# Side-chain substitutions in a nanobody designed against an ester cyclase

The target was an ester cyclase from Halobacteria: MVTIGDENKELVRRVNDGLNEQSREVFAALHADDVVVHDGSEEIRGIDAALEHESELWTAFPDIHHTLETVLADGDEVAYRFTATGTHEGPFHGVPPTGRAFEITGHGSVRIEDGELAEVWLDYDALGMLRQLGVVDSPSE

The starting nanobody, numbered sequentially along its chain, was: QVQLVESGGGLVQAGGSLRLSCAASGSLFGAAGIGWYRQAPGKQRELVAAIKFLGRLKYADSVKGRFTLSRDNAKNTVYLQMNSLKPEDTAVYYCNVLLYEEYWGQGTQVTVSS

Structure prediction before any mutation:
Amino acid sequence: MVTIGDENKELVRRVNDGLNEQSREVFAALHADDVVVHDGSEEIRGIDAALEHESELWTAFPDIHHTLETVLADGDEVAYRFTATGTHEGPFHGVPPTGRAFEITGHGSVRIEDGELAEVWLDYDALGMLRQLGVVDSPSE
Amino acid sequence: QVQLVESGGGLVQAGGSLRLSCAASGSLFGAAGIGWYRQAPGKQRELVAAIKFLGRLKYADSVKGRFTLSRDNAKNTVYLQMNSLKPEDTAVYYCNVLLYEEYWGQGTQVTVSS
């Protein structure tokens, strides 16, 4: 018997596959039109803004790849741990490409409504990424 | 690559029925969406019916209760049963499958006369 939790985990895995394929069409098909994405403290509202955000990442890191490590579901929510990798080959937040690679970990969760991602929370090692890219210094001392 | 071949269109009187078929050349497993769009002369292409990734069915408001979308996974075929047809249903109907890219059929004409 397939549970709602099992189906919701499969939806998250399919979203991840679409992100790794950099498919705008799959992204739009699996997210609500009025999706809300919480990228740390930043709030991104609506499918168009969410797609623009992803497109900026794909441009900056053409080989960006997310690996889902742990995926847990409870009701209409899914939480996951991931590893992300990429090479800085395009402009990113006003920083010219450094040519450096990154590997970081992060966590996210999603709320699923009517078979689509309605709300997304992402928290990842952004400072670690910037240090690996050589954009900021490591805190010493 | 996936090729989609539609069939079942034609001319029918108002109140009649047609069944459209879309045969895919390969597996539709893992598709993010499978369904039908239509385009009437001078109008933009619009969604008619779709099977979403988790199997949830979505219908345009104008066809709810009259059209039924189904699929036969063993035959890689999607069906649109169209009942109680109206002249405003006249359009070219296109099969659409979204795997990682969109695939479209060539379209099949449906004409509903008064």

All structures and outcomes here were computed by structure prediction, and none was measured in an assay.

## Mutant 1: Y100H

Following Y100H in CDR3, predicted binding to the target was sharply reduced. Tyr100 had rested against the target's Arg14, Asp17 and Glu21, with a backbone hydrogen bond to Ser23. The histidine mutant could not be placed reliably, so the cause was unclear, and the starting design remained the parent sequence.

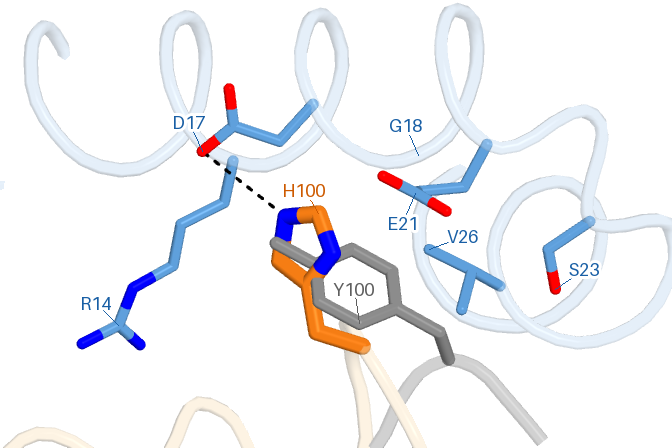
Y100H near target Arg14, Asp17, Glu21 and Ser23, with the old side chain gray, the new one orange and target residues blue. The close-ups each come from a single predicted structure, whose polar contacts are dashed; some don't hold up in repeat predictions, and the text doesn't count them.

## Mutant 2: E102S

When E102S altered CDR3, the binder's modelled grip loosened greatly. Glu102 had lain against the target's Glu25. Separating like charges might have been expected to help, but no dependable binding mode emerged, and the substitution was dropped.

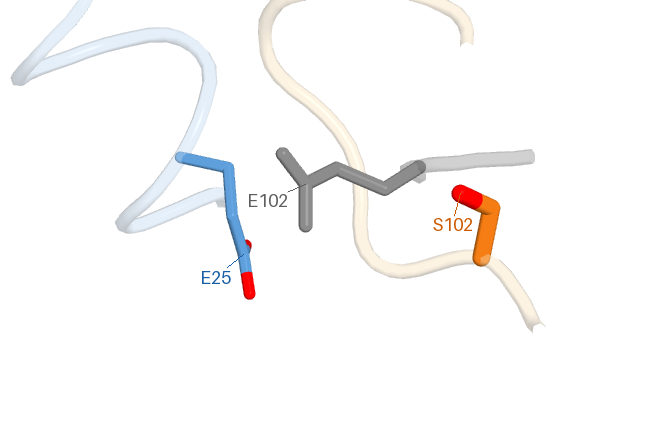
E102S beside target Glu25, with the mutant overlaid on the parent's pose.

## Mutant 3: Y100T

With Y100T, the predicted complex seemed far more loosely bound. Threonine is short and branched, and may not have covered the surface Tyr100 spanned from target Arg14 to Glu21. With no reliable placement, that remained a guess. Tyr100 stayed.

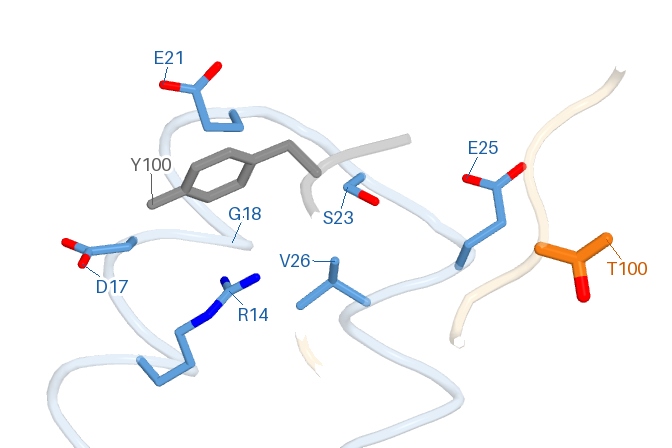
Y100T overlaid on the parent's pose, near target Arg14, Asp17, Glu21 and Ser23.

## Mutant 4: F29D

With F29D in place in CDR1, predicted binding rose substantially. Neither Phe29 nor Asp29 touched the target consistently, so contacts did not explain the gain. Trading a greasy ring for a small charged group may have influenced the loop's shape. This mutant became the parent sequence.

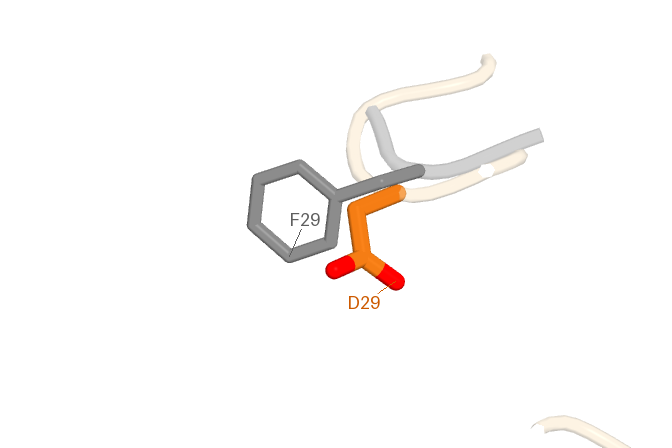
F29D, with no target residue close enough to be drawn.

## Mutant 5: Y100H

For Y100H, now on the Asp29 background, the computed affinity improved. In this parent, Tyr100 leaned on target Glu21 and hydrogen-bonded through its backbone to Ser23. His100 only grazed Arg14, Glu21, Ser23 and Val26, which offered no obvious reason for the gain.

The reversal from mutant 1 suggested that F29D had changed what CDR3 could tolerate. His100 was carried forward.

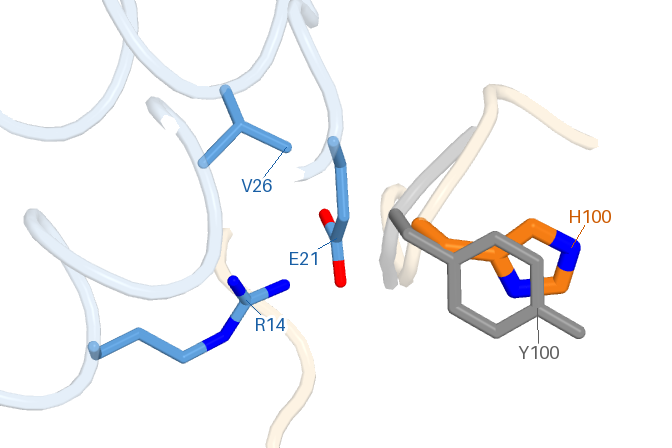
Y100H alongside target Arg14, Glu21 and Val26.

## Mutant 6: A32F

Following A32F in CDR1, predicted binding was greatly weakened. Ala32 had nestled against Val26 and Leu30 on a helical stretch of the target. Phenylalanine matches their hydrophobic chemistry but was probably too bulky for the space, and the mutant had no trustworthy bound arrangement. Alanine was retained.

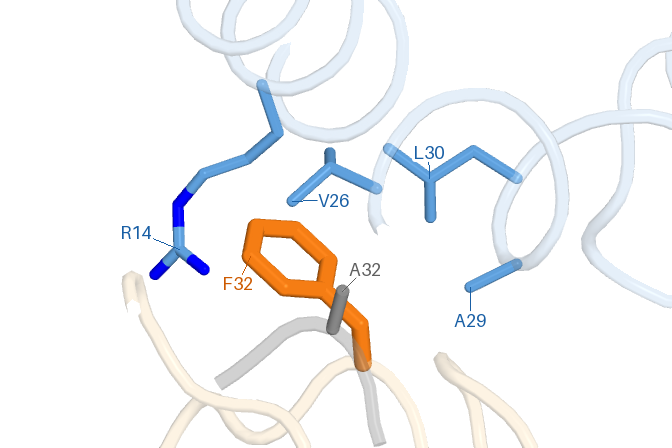
A32F near target Arg14, Val26, Ala29 and Leu30.

## Mutant 7: F53M

The binder was altered by F53M in CDR2, and its modelled hold slackened markedly. Met53 met the target's Glu10, Leu11, Arg14 and Leu30 just as Phe53 had, and binder Leu54 even gained contact with Gly115. Those contacts did not account for the loss, although a flexible chain may fit this helical surface less well than a flat ring. Phe53 stayed.

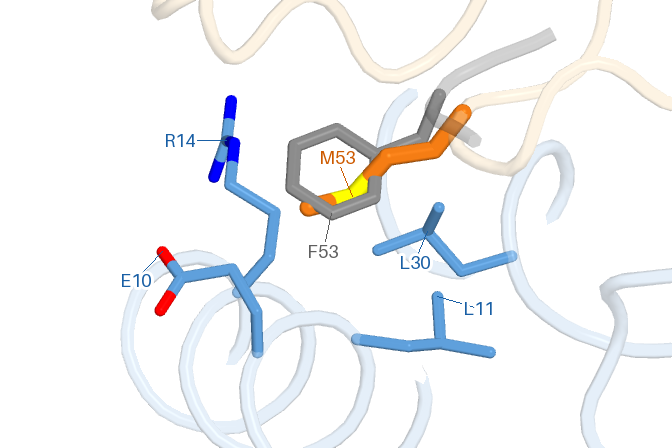
F53M among target Glu10, Leu11, Arg14 and Leu30.

## Mutant 8: E102S

With E102S added to F29D+Y100H, the predicted complex seemed more tightly bound. Glu102 had held its negative charge close to target Glu25, whereas neutral Ser102 hydrogen-bonded to that residue through both side chain and backbone. Binder His100 also gained a backbone hydrogen bond to Ser23, while Phe53 lost touch with Leu30.

Relief of charge repulsion plausibly helped, though mutant 2 showed that the benefit depended on the background. Ser102 joined the parent sequence.

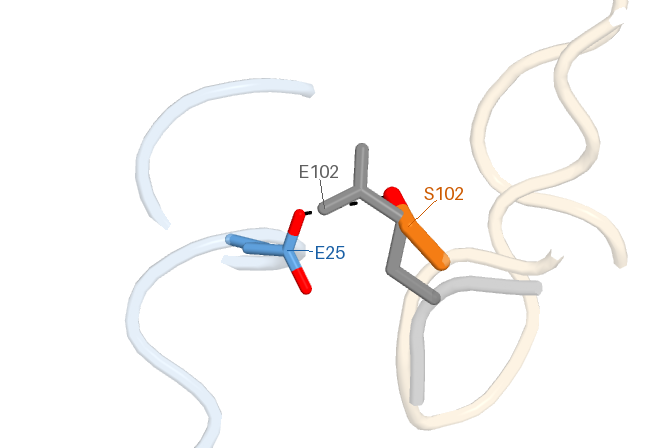
E102S next to target Glu25.

## Mutant 9: L54F

With L54F in place in CDR2, computed binding fell. Leu54 had sat against Glu7 and Leu11 on a target helix, and Phe54 reached Glu10 as well. The wider contact brought no benefit, perhaps because a large, rigid ring suited this acidic stretch poorly. Leucine was kept.

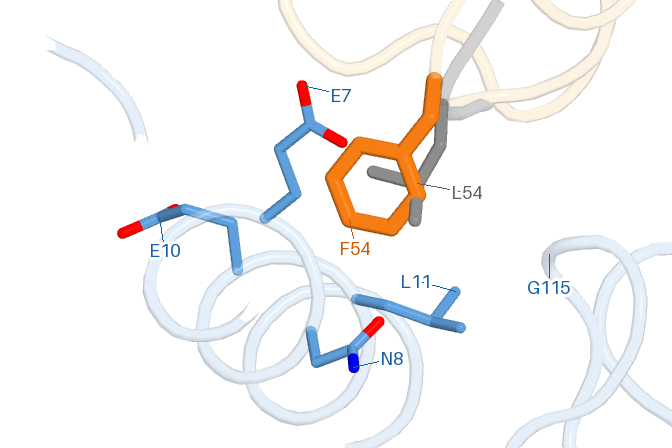
L54F beside target Glu7, Glu10 and Leu11.

## Mutant 10: F53L

For the F53L mutant, the predicted affinity declined. Leu53 kept target Leu11 and Arg14 but exchanged Glu10 for Leu30. Binder Arg56 gained a hydrogen bond to the Asp114 backbone, while Ala32 lost its packing with Val26 and Lys52 its packing with Glu116. As with methionine, hydrophobicity alone seemed insufficient to replace the ring, and Phe53 remained.

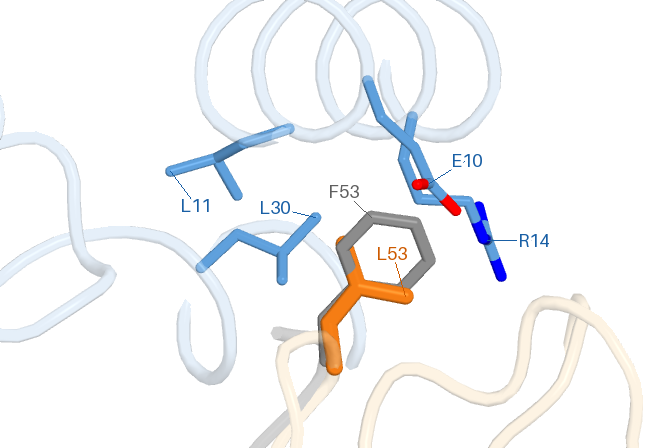
F53L near target Glu10, Leu11, Arg14 and Leu30.

## Mutant 11: S102N

Following S102N, predicted binding was essentially unaltered. Asn102 only brushed target Glu25, giving up serine's hydrogen bonds, while binder Phe53 regained Leu30. This suggested that, on this background, avoiding a negative charge mattered more than the bonds themselves. The parent kept Ser102.

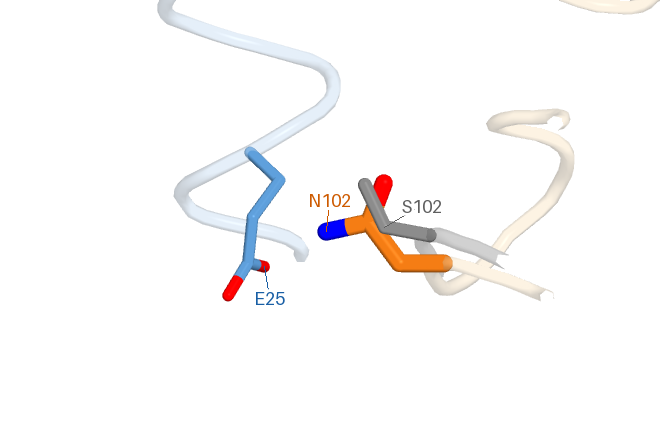
S102N beside target Glu25.

## Mutant 12: L98E

When L98E altered CDR3, the modelled grip loosened. Leu98 had lain across target Glu25 and Val26, but Glu98 touched only Glu25, pairing like charges. The effect spread along the binder loop: His100 lost its packing with Glu21 and its backbone bond to Ser23, and Ser102 lost its backbone bond to Glu25. Phe53 picked up Leu30, but the substitution was not kept.

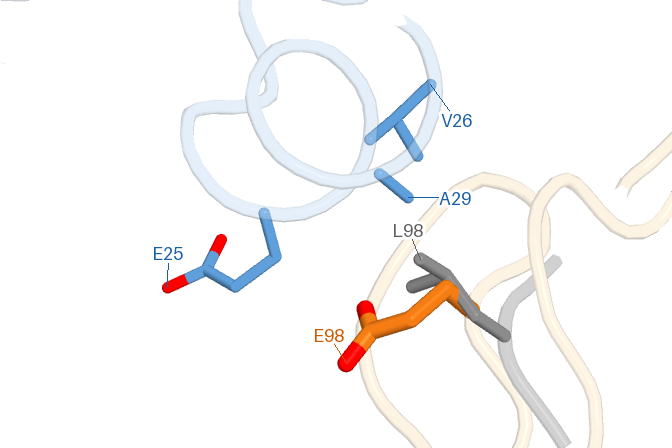
L98E near target Glu25, Val26 and Ala29.

## Mutant 13: L98M

With L98M, the computed complex seemed more loosely bound. Met98 also touched target Glu25 without Val26, and the backbone bonds from binder His100 to Ser23 and Ser102 to Glu25 again disappeared. Since methionine is neutral, charge could not explain both losses at this position. Leucine's branched fit against Val26 probably helped seat CDR3, and it was retained.

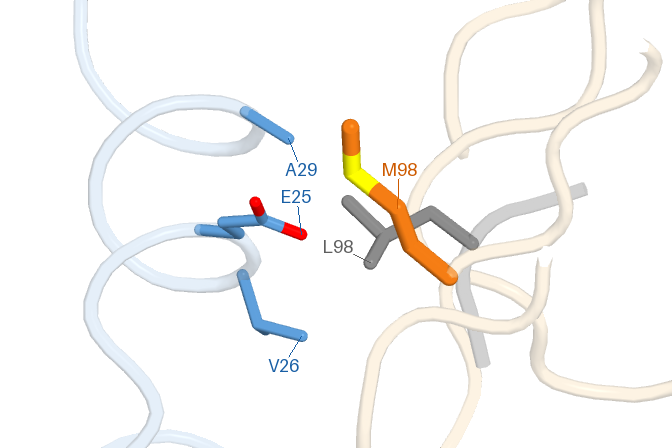
L98M near target Glu25, Val26 and Ala29.

## Mutant 14: H100R

With H100R in place, predicted binding stayed about level. Like histidine, Arg100 rested on target Glu21 and made the backbone bond to Ser23, but its positive charge yielded no salt bridge. Elsewhere, binder Phe53 gained Leu30 and Arg56 lost its salt bridge to Asp114. His100 stayed in the parent sequence.

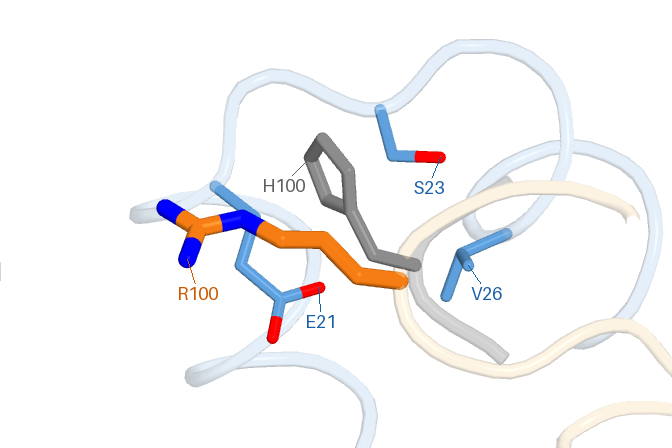
H100R beside target Glu21, Ser23 and Val26.

## Mutant 15: F53M

For F53M, this time with Ser102 present, the computed affinity declined, though less steeply than in mutant 7. Met53 matched phenylalanine's contacts with target Glu10, Leu11 and Arg14, so the difference presumably lay in the quality of the fit. An aromatic face can lie against both leucine and arginine, and Phe53 was kept.

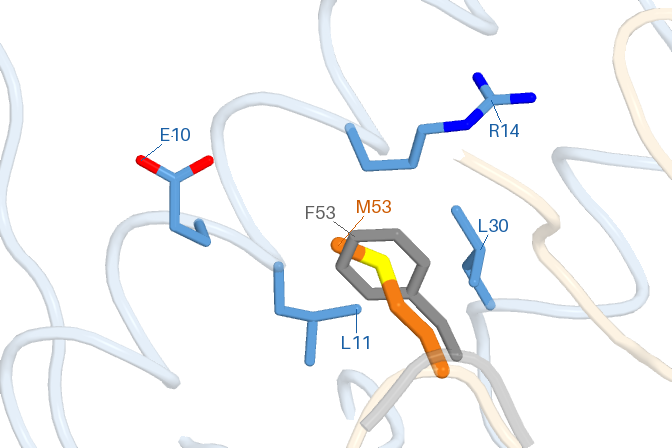
F53M among target Glu10, Leu11, Arg14 and Leu30.

## Mutant 16: R56H

Following R56H in CDR2, predicted binding was enhanced. Arg56 had touched Asp114 in a target loop and formed a salt bridge with it. His56 gave up the bridge but settled against both Asp114 and Gly115, while binder Lys52 moved its hydrogen bond from the backbone of target Ala29 to that of Asp114.

A compact ring may have fitted this loop well enough to outweigh the lost charge pair. His56 was carried forward.

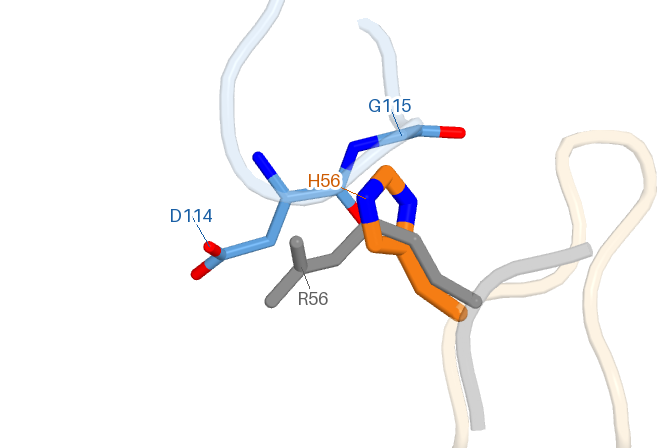
R56H against target Asp114 and Gly115.

## Mutant 17: G30P

The binder was altered by G30P in CDR1, and its modelled grip loosened drastically. Gly30 had made a backbone hydrogen bond to target Arg14, and the proline mutant had no reliable position on the target. Proline restricts the backbone and lacks an amide hydrogen, either of which could have upset this loop. Glycine stayed.

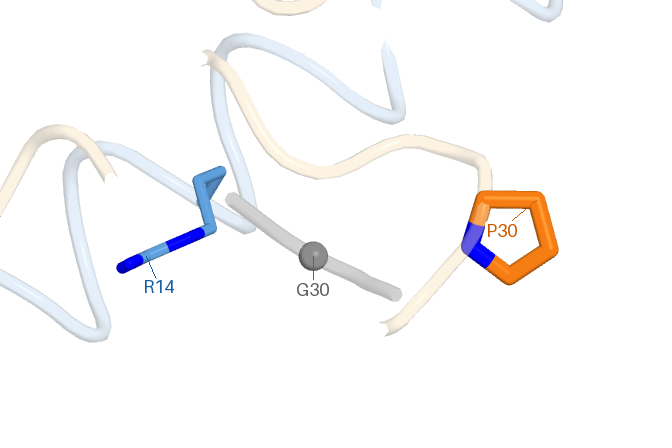
G30P near target Arg14, with the mutant overlaid on the parent's pose.

## The final design and what the target favored

The best design carried F29D+R56H+Y100H+E102S. It had a confidently modelled interface and was predicted to bind far better than the starting nanobody.

Its sequence was: QVQLVESGGGLVQAGGSLRLSCAASGSLDGAAGIGWYRQAPGKQRELVAAIKFLGHLKYADSVKGRFTLSRDNAKNTVYLQMNSLKPEDTAVYYCNVLLHESYWGQGTQVTVSS

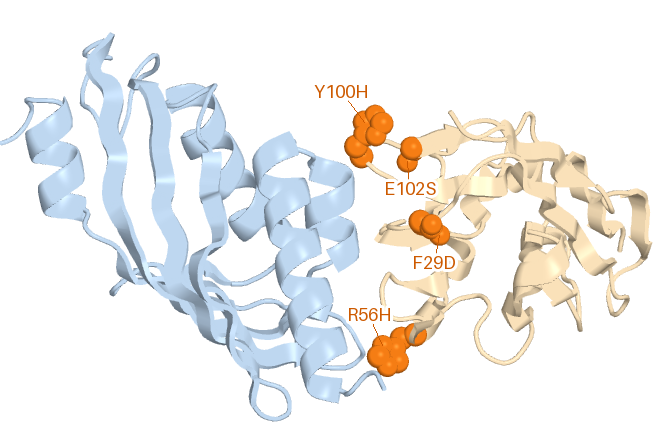
The final complex, with the target pale blue, the binder pale orange and the side chains that differ from the start as orange spheres.

The predictions favored a close fit to the target's helices. On the binder, that meant aromatic Phe53 against Glu10, Leu11 and Arg14, Leu54 beside Glu7 and Leu11, small Ala32 against Val26 and Leu30, and branched Leu98 across Glu25 and Val26. The backbones of binder Gly30 and Leu99 hydrogen-bonded to target Arg14.

Around these, the predictions favored polar residues. Binder Lys52 and Lys58 formed salt bridges with target Glu116 and Asp33, though neither was varied, and histidine outdid arginine at binder position 56, against Asp114 and Gly115. Asp29 helped the binder without steady target contact. With it present, histidine or arginine suited position 100 beside target Glu21, and neutral serine or asparagine suited position 102 beside Glu25. Both CDR3 gains depended on the background.

The changes to avoid, by these predictions, were bulky rings at binder positions 32 and 54, proline at 30, methionine or leucine at 53, methionine at 98, and acidic side chains facing the target's Glu25.